# Interface substitutions in a minibinder against a Pseudomonadota oxidoreductase

The target is an oxidoreductase from Pseudomonadota, possibly a single domain of it.

Target sequence: MLIDRNGLPTEDVWTYVAADVSDAANDGSAAGPVSRDTVLPLDAWLAADAQGVAPAGIRVQGHEDPERLAALLPKLALVVIEFPKTRDGRGFTLAKFLRDKWQFTGGIRAAGPLLPDQLAMLWACGFDSLLSPSNVPTARWREAALAAQVRAGRPRTLLARLTA

Starting binder sequence: MQEILDTALDLEFNIYLFKSSLYYFKRSKEESDKEWYLREAKKAARKIVDNIEDLIYLIIEEEKRQNQ

The two are predicted to dock like this:
Amino acid sequence: MLIDRNGLPTEDVWTYVAADVSDAANDGSAAGPVSRDTVLPLDAWLAADAQGVAPAGIRVQGHEDPERLAALLPKLALVVIEFPKTRDGRGFTLAKFLRDKWQFTGGIRAAGPLLPDQLAMLWACGFDSLLSPSNVPTARWREAALAAQVRAGRPRTLLARLTA
Amino acid sequence: MQEILDTALDLEFNIYLFKSSLYYFKRSKEESDKEWYLREAKKAARKIVDNIEDLIYLIIEEEKRQNQ
């Protein structure tokens, strides 16, 4: 289920293609034309781009090299970053580099075994949506989003708060 | 207690940011990219120190509250 930056469920117009069955030549053509709102794994996306038919969505692992993605960003409206485990910080830094170094303005979406207490960090790193794991109740994301708004309004260090 | 947890999460992220920034500093071929990543690593290092100092203060203050 797609969760927006307010922690609320929202309609997901994107189609996600799985990595181990994602051959656009063998898969997507049977259901109709490949839409721009398709998310392909990195290798499938690159193959589609070589044929001039890459969609606007890409899925990458959190450990992916941001410099490899930089040249692709002008063609993208959505980057989905997969987290292989709950506490893998490489996905956070990838998103932050895409926003801060490469100035990506499209969507950055988190997927994987995410927890609500990571939501404030996701937003701080430039994510604007996430795909909720099935084991997390939807209300937990709303609570976390509200808490993240409060946290964002405070100085980041205790000393700054005490001296203000 | 919530402030301790928030600061611990910030510390965890800044460690990731520091490690990733140094990794890409070493691997980048372009000098401007290397300078960018090094600057990020230095910023993360300063935040790590701040986070640790804040945690120590907060833990001591929490212990004082529990002894009242």

All structures and binding effects described here are computed estimates that have yet to be confirmed by experiment.

## The second helix

For D54L, the computed result is tighter binding to the target. Asp54, on the binder's second helix, lies against target Leu158 and hydrogen bonds to its backbone. Leucine gives up that bond but reaches across target Arg156, Thr157, Leu158 and Arg161. Broader nonpolar contact probably outweighs both this loss and binder Asp6's reduced contact with target Arg151 and Arg154. This mutant becomes the running best.

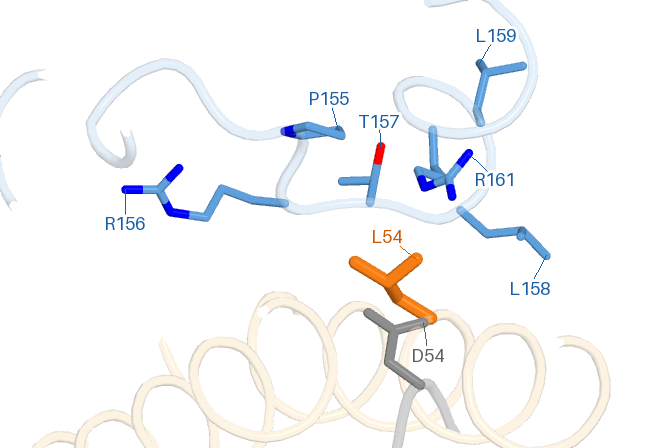
D54L beside target Arg156, Thr157, Leu158 and Arg161, with the old side chain in gray, the new one in orange and target residues in blue. Only one of the repeated predictions is pictured each time, with dashes for its possible hydrogen bonds; the text follows the consensus of the predictions, so the two can differ.

What Y37W is predicted to do to binding is weaken it. Binder Tyr37 hydrogen bonds to target Glu67 and rests on Phe97 and Lys101. Tryptophan keeps the latter contacts and adds target Pro66, but the hydrogen bond disappears and binder Asp33 no longer leans on target Lys101. The larger ring may fit awkwardly here, and Tyr37 is retained.

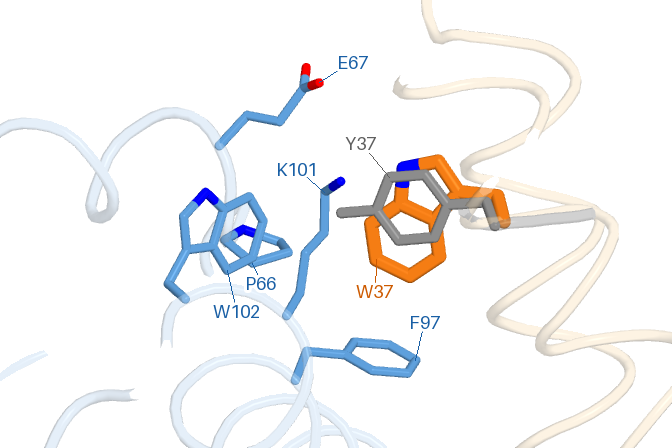
Y37W among target Pro66, Glu67, Phe97 and Lys101.

What R65K produces in the model is essentially unaltered binding. Neither arginine nor lysine at this position, near the binder's C-terminus, makes lasting contact with the target, and the charge is conserved. The running best is unchanged.

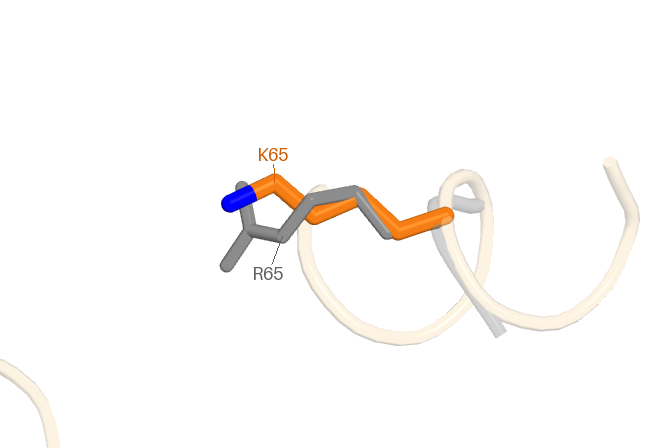
R65K on the binder, with no target residue near enough to be drawn.

For the W36Q mutant, the predicted affinity declines sharply. Binder Trp36 lies across target Phe97, Asp100 and Lys101, whereas glutamine reaches only Phe97 and Lys101. A small, polar amide presumably cannot cover the aromatic ring and lysine stem as the broad indole does. Salt bridges from the binder's first helix to target Arg151 and Arg154 also rearrange. Trp36 stays.

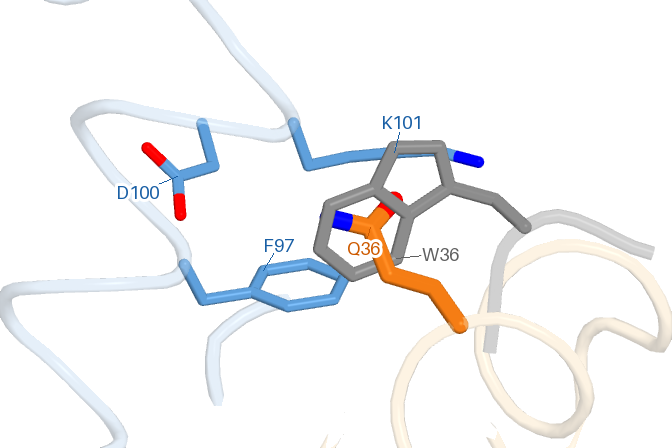
W36Q facing target Phe97, Asp100 and Lys101.

## The first helix and its neighbours

Relative to the running best, the combination of Q2R, D6Q, S28H and L54Y is predicted to strongly disfavor complex formation. Binder Gln2 only grazes target Arg151, and Arg2 finds no stable partner. Binder Gln6 replaces the salt bridge to target Arg151 with packing, and hydrogen bonds to the backbone of target Asp117. In the binder's loop, His28 preserves serine's hydrogen bond to target Glu67. Binder Tyr54 touches target Leu158 and Arg161 but loses Arg156 and Thr157.

Binder Asp10 also loses its salt bridges to target Arg154 and Arg156. Making the binder more positive beside these arginines could be costly, as could the poorer fit at position 54, but the effects cannot be separated. None of the substitutions is kept.

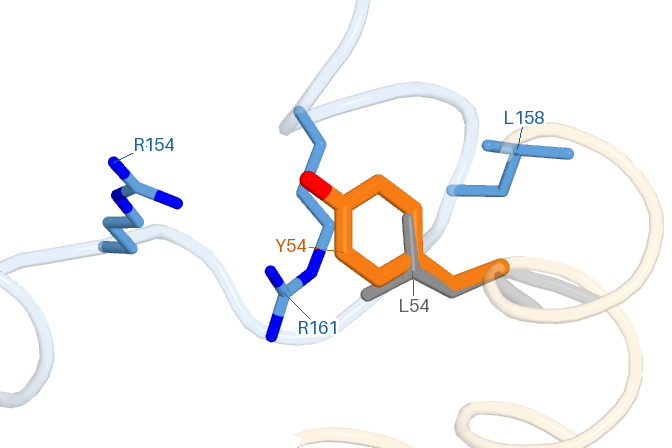
L54Y near target Arg154, Leu158 and Arg161, with the old binder superimposed on the new pose.

Introducing E3R, F13W, Y37H and L58Y together leaves the modelled affinity about the same. Binder Arg3 turns a salt bridge with target Arg161 into an encounter of like charges, while binder Tyr58 settles against that arginine, which Leu58 hardly reaches. Binder Trp13 keeps target Phe92 and Met121 but exchanges Thr93, Lys96 and Cys125 for Gln118, and binder His37 retains only target Phe97. The pose shifts, and gains may offset losses. The set is not carried forward.

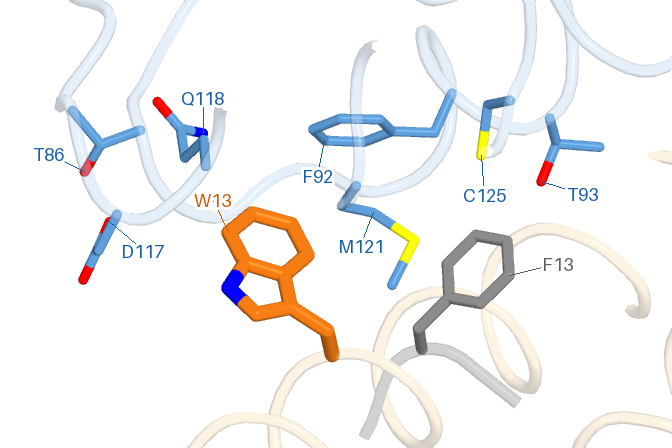
F13W with target Phe92, Thr93, Gln118, Met121 and Cys125.

The computed result for F13G is binding of about the same strength. Binder Phe13 contacts target Phe92, Thr93, Lys96, Met121 and Cys125, whereas glycine merely brushes Met121. The binder shifts and brings its Leu9 against target Asp117, but the contacts do not readily explain why losing the whole ring is tolerated. Phe13 remains.

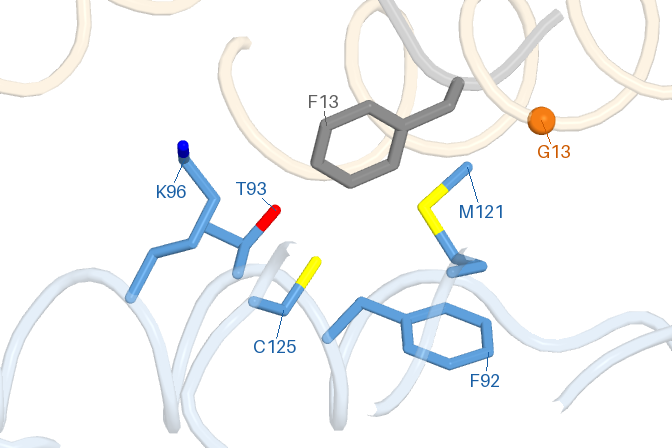
F13G opposite target Phe92, Thr93, Lys96, Met121 and Cys125.

L17M is expected to leave binding as it is. Methionine meets the same target residues as binder Leu17, namely Thr93, Lys96 and Phe97, although binder Phe13 loses touch with target Lys96. Either medium-sized hydrophobic side chain appears to serve, and the running best keeps leucine.

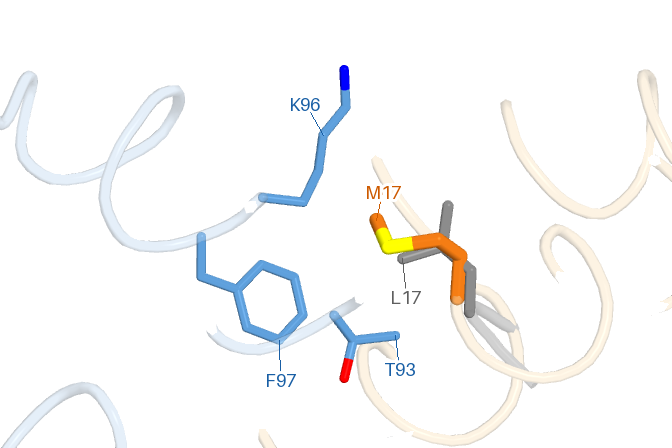
L17M against target Thr93, Lys96 and Phe97.

## The target surface around Pro66, Arg90 and Thr93

What Y37F produces, according to the prediction, is tighter binding. Without its hydroxyl, the binder's ring gives up the hydrogen bond to target Glu67 and the contact with Lys101, and sits on target Pro66, Thr93 and Phe97. Nearby, binder Ser20 gains a hydrogen bond to the backbone of target Gly89, and binder Tyr16 moves from target Gly89 to Arg87. The benefit may come from this resettling of the interface as much as from the nonpolar ring itself. The mutant becomes the running best.

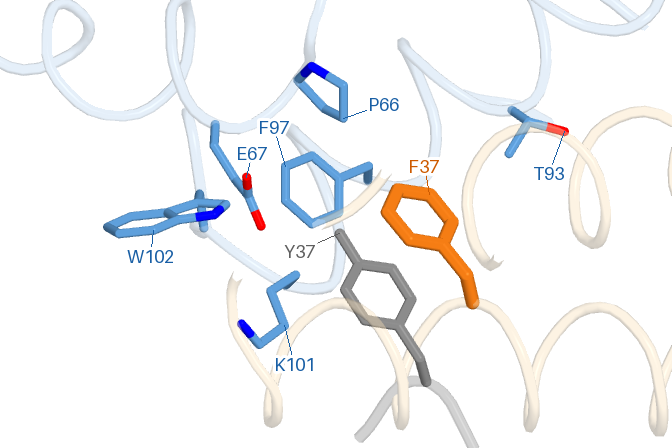
Y37F among target Pro66, Glu67, Thr93, Phe97 and Lys101.

For the S20L mutant, the computed affinity declines steeply. Binder Ser20 fits against target Gly89 and Arg90, hydrogen bonding to the Gly89 backbone and to Thr93. Leucine touches target Arg90 and Thr93 but can form neither bond. Binder Tyr23 also loses contact with target Arg90, and binder Tyr24 its bond to the backbone of target Gly62. The site seems to call for a small, polar side chain, and Ser20 is kept.

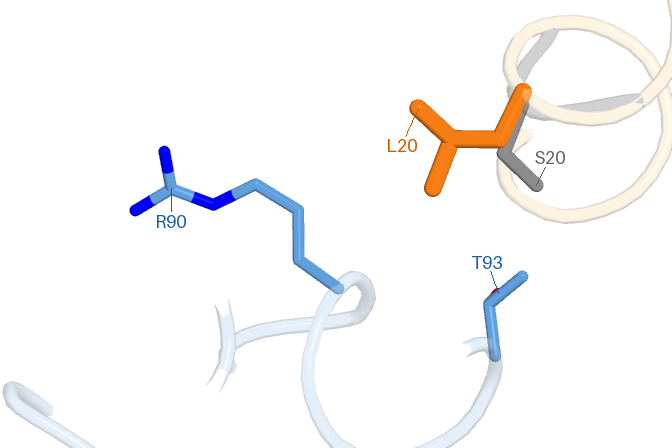
S20L beside target Arg90 and Thr93, with the old binder superimposed on the new pose.

Relative to the running best, D6E, Y16M, Y24F and Y57F together seem, in the model, to favor complex formation. Binder Glu6 still lies along target Arg151 and Arg154, though of aspartate's polar links it keeps only the salt bridge to Arg154. Binder Met16 holds tyrosine's contact with target Arg87 and adds Gly89. Binder Phe24 loses the hydrogen bonds to the backbones of target Gly62 and Arg90, but adds His63 to its packing against Pro66, Arg90 and Thr93. Binder Phe57 covers target Leu158 and Leu162 just as tyrosine does.

Binder Tyr23 also gains a hydrogen bond to target Arg90. Burying fewer hydroxyl groups may lower the cost of shedding water, but no single substitution can be credited. All four pass into the running best.

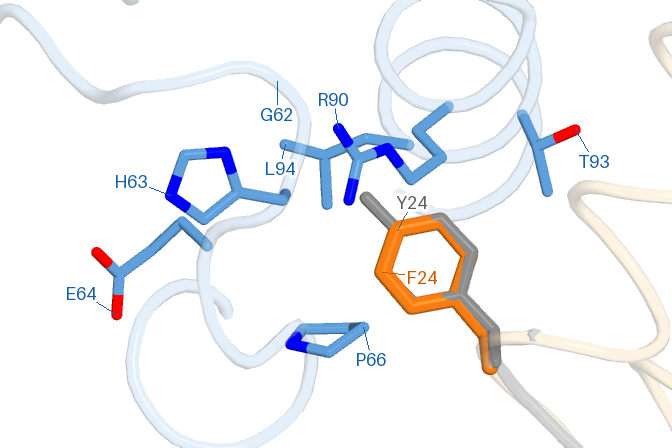
Y24F with target Gly62, His63, Pro66, Arg90 and Thr93.

## The charged edges

Introducing E30K into the binder leaves its predicted affinity about unchanged. Both side chains at this loop position lie against target Glu67, and the hydrogen bond to it comes from the binder's backbone, which may explain why reversing the charge matters so little. Glu30 is retained.

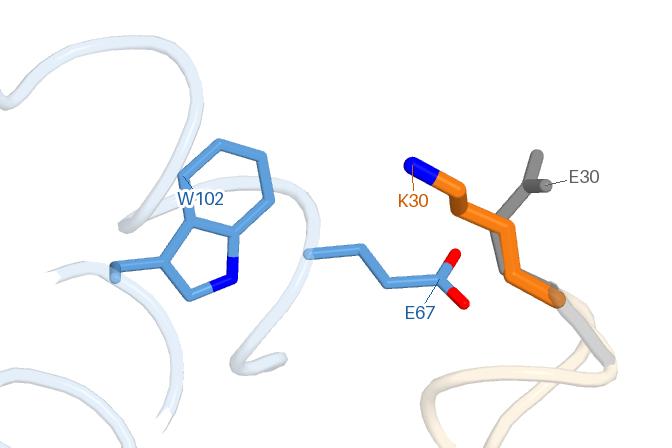
E30K near target Glu67 and Trp102.

For E3R, the computation gives essentially unaltered binding. Binder Glu3 forms a salt bridge with target Arg161, whereas arginine rests on target Arg154 and brings its positive charge close to both. Binder Glu61 now pairs with target Arg161, which may compensate. The substitution is not adopted.

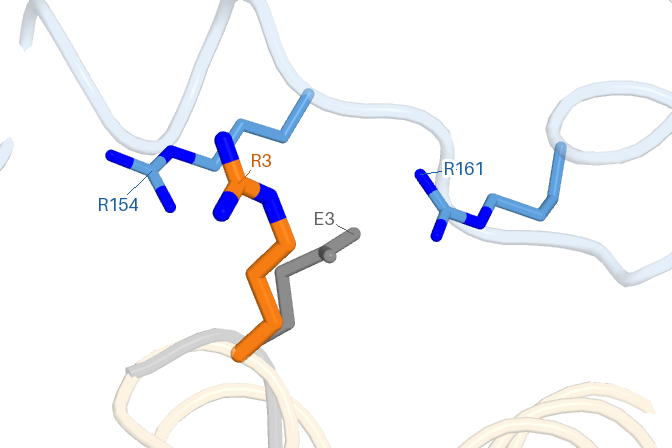
E3R beside target Arg154 and Arg161.

What E3Q does to modelled binding is leave it much as it is. The neutral glutamine loses the salt bridge to target Arg161 and lies against Arg154, and binder Glu61 again takes over the pairing. Position 3 thus appears to accept negative, neutral or positive side chains. Glu3 stays in place.

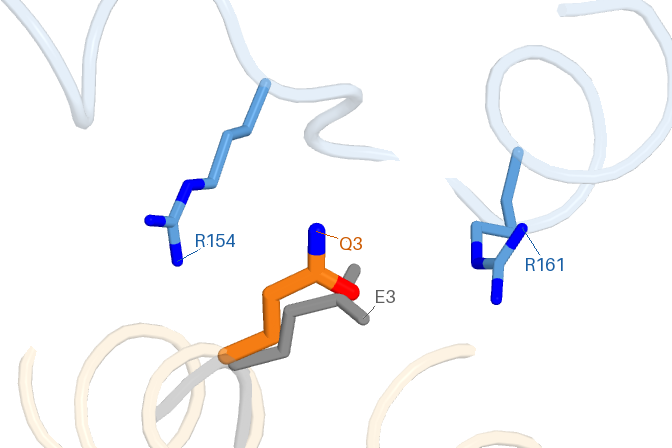
E3Q beside target Arg154 and Arg161.

## The aromatic positions flanking the loop

What Y23D is predicted to produce is little change in binding. Binder Tyr23 lies on target His63 and Arg90 and hydrogen bonds to the latter, while the shorter aspartate scarcely reaches Arg90. Binder Leu17 gains contact with target Phe92, so the lost interactions may be either offset or of little value. The running best keeps Tyr23.

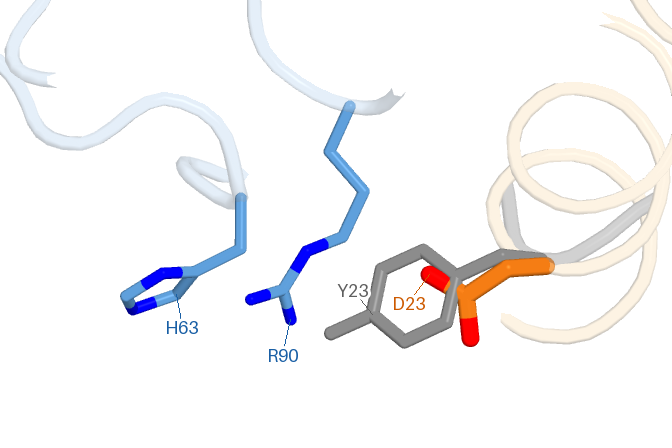
Y23D next to target His63 and Arg90.

For the F37Y mutant, the computed affinity holds steady. The restored tyrosine touches target Thr93 and Phe97 but not Pro66, and its earlier hydrogen bond to target Glu67 does not return. Binder Lys29 and Glu30 also lose their backbone bonds to that glutamate. The contacts do not show why this costs so little, but phenylalanine's earlier advantage apparently depends on the surrounding sequence. Phe37 is retained.

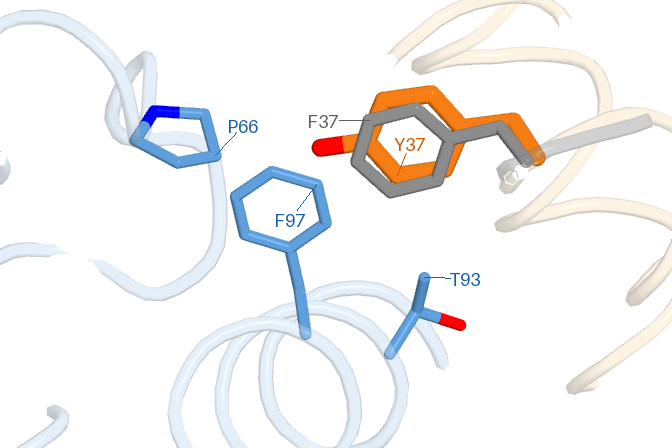
F37Y against target Pro66, Thr93 and Phe97.

## The interface as a whole

The best design of the series carries D6E, Y16M, Y24F, Y37F, D54L and Y57F, and is predicted to bind far better than the starting design.

Its sequence: MQEILETALDLEFNIMLFKSSLYFFKRSKEESDKEWFLREAKKAARKIVDNIELLIFLIIEEEKRQNQ

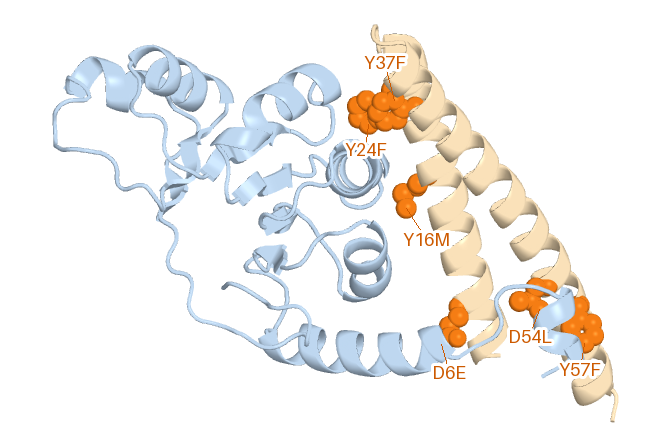
The final complex, with the target in pale blue, the binder in pale orange and side chains that differ from the start as orange spheres.

The predictions favor a binder that meets the target helix spanning Gly89 to Lys101 with a small hydrogen-bonding residue at position 20 and a broad aromatic one at position 36. Serine and tryptophan fill these roles, and leucine at 20 or glutamine at 36 is strongly disfavored. Binder position 37 suits phenylalanine, or tyrosine in some sequence contexts, whereas tryptophan is best avoided. Against the target segment from Arg156 to Arg161, leucine is preferred to aspartate at binder position 54.

Nonpolar side chains at binder positions 16, 24 and 57 are favored together with Glu6, though only as a group. Acidic residues at binder positions 6 and 10 complement target Arg151, Arg154 and Arg156, and keeping them seems prudent, although their contribution is never isolated. Binder positions 3, 13, 17, 23, 30 and 65 tolerate the substitutions tried, even where a salt bridge or a well-packed ring is removed, so a modelled contact alone does not establish that a residue carries the interface.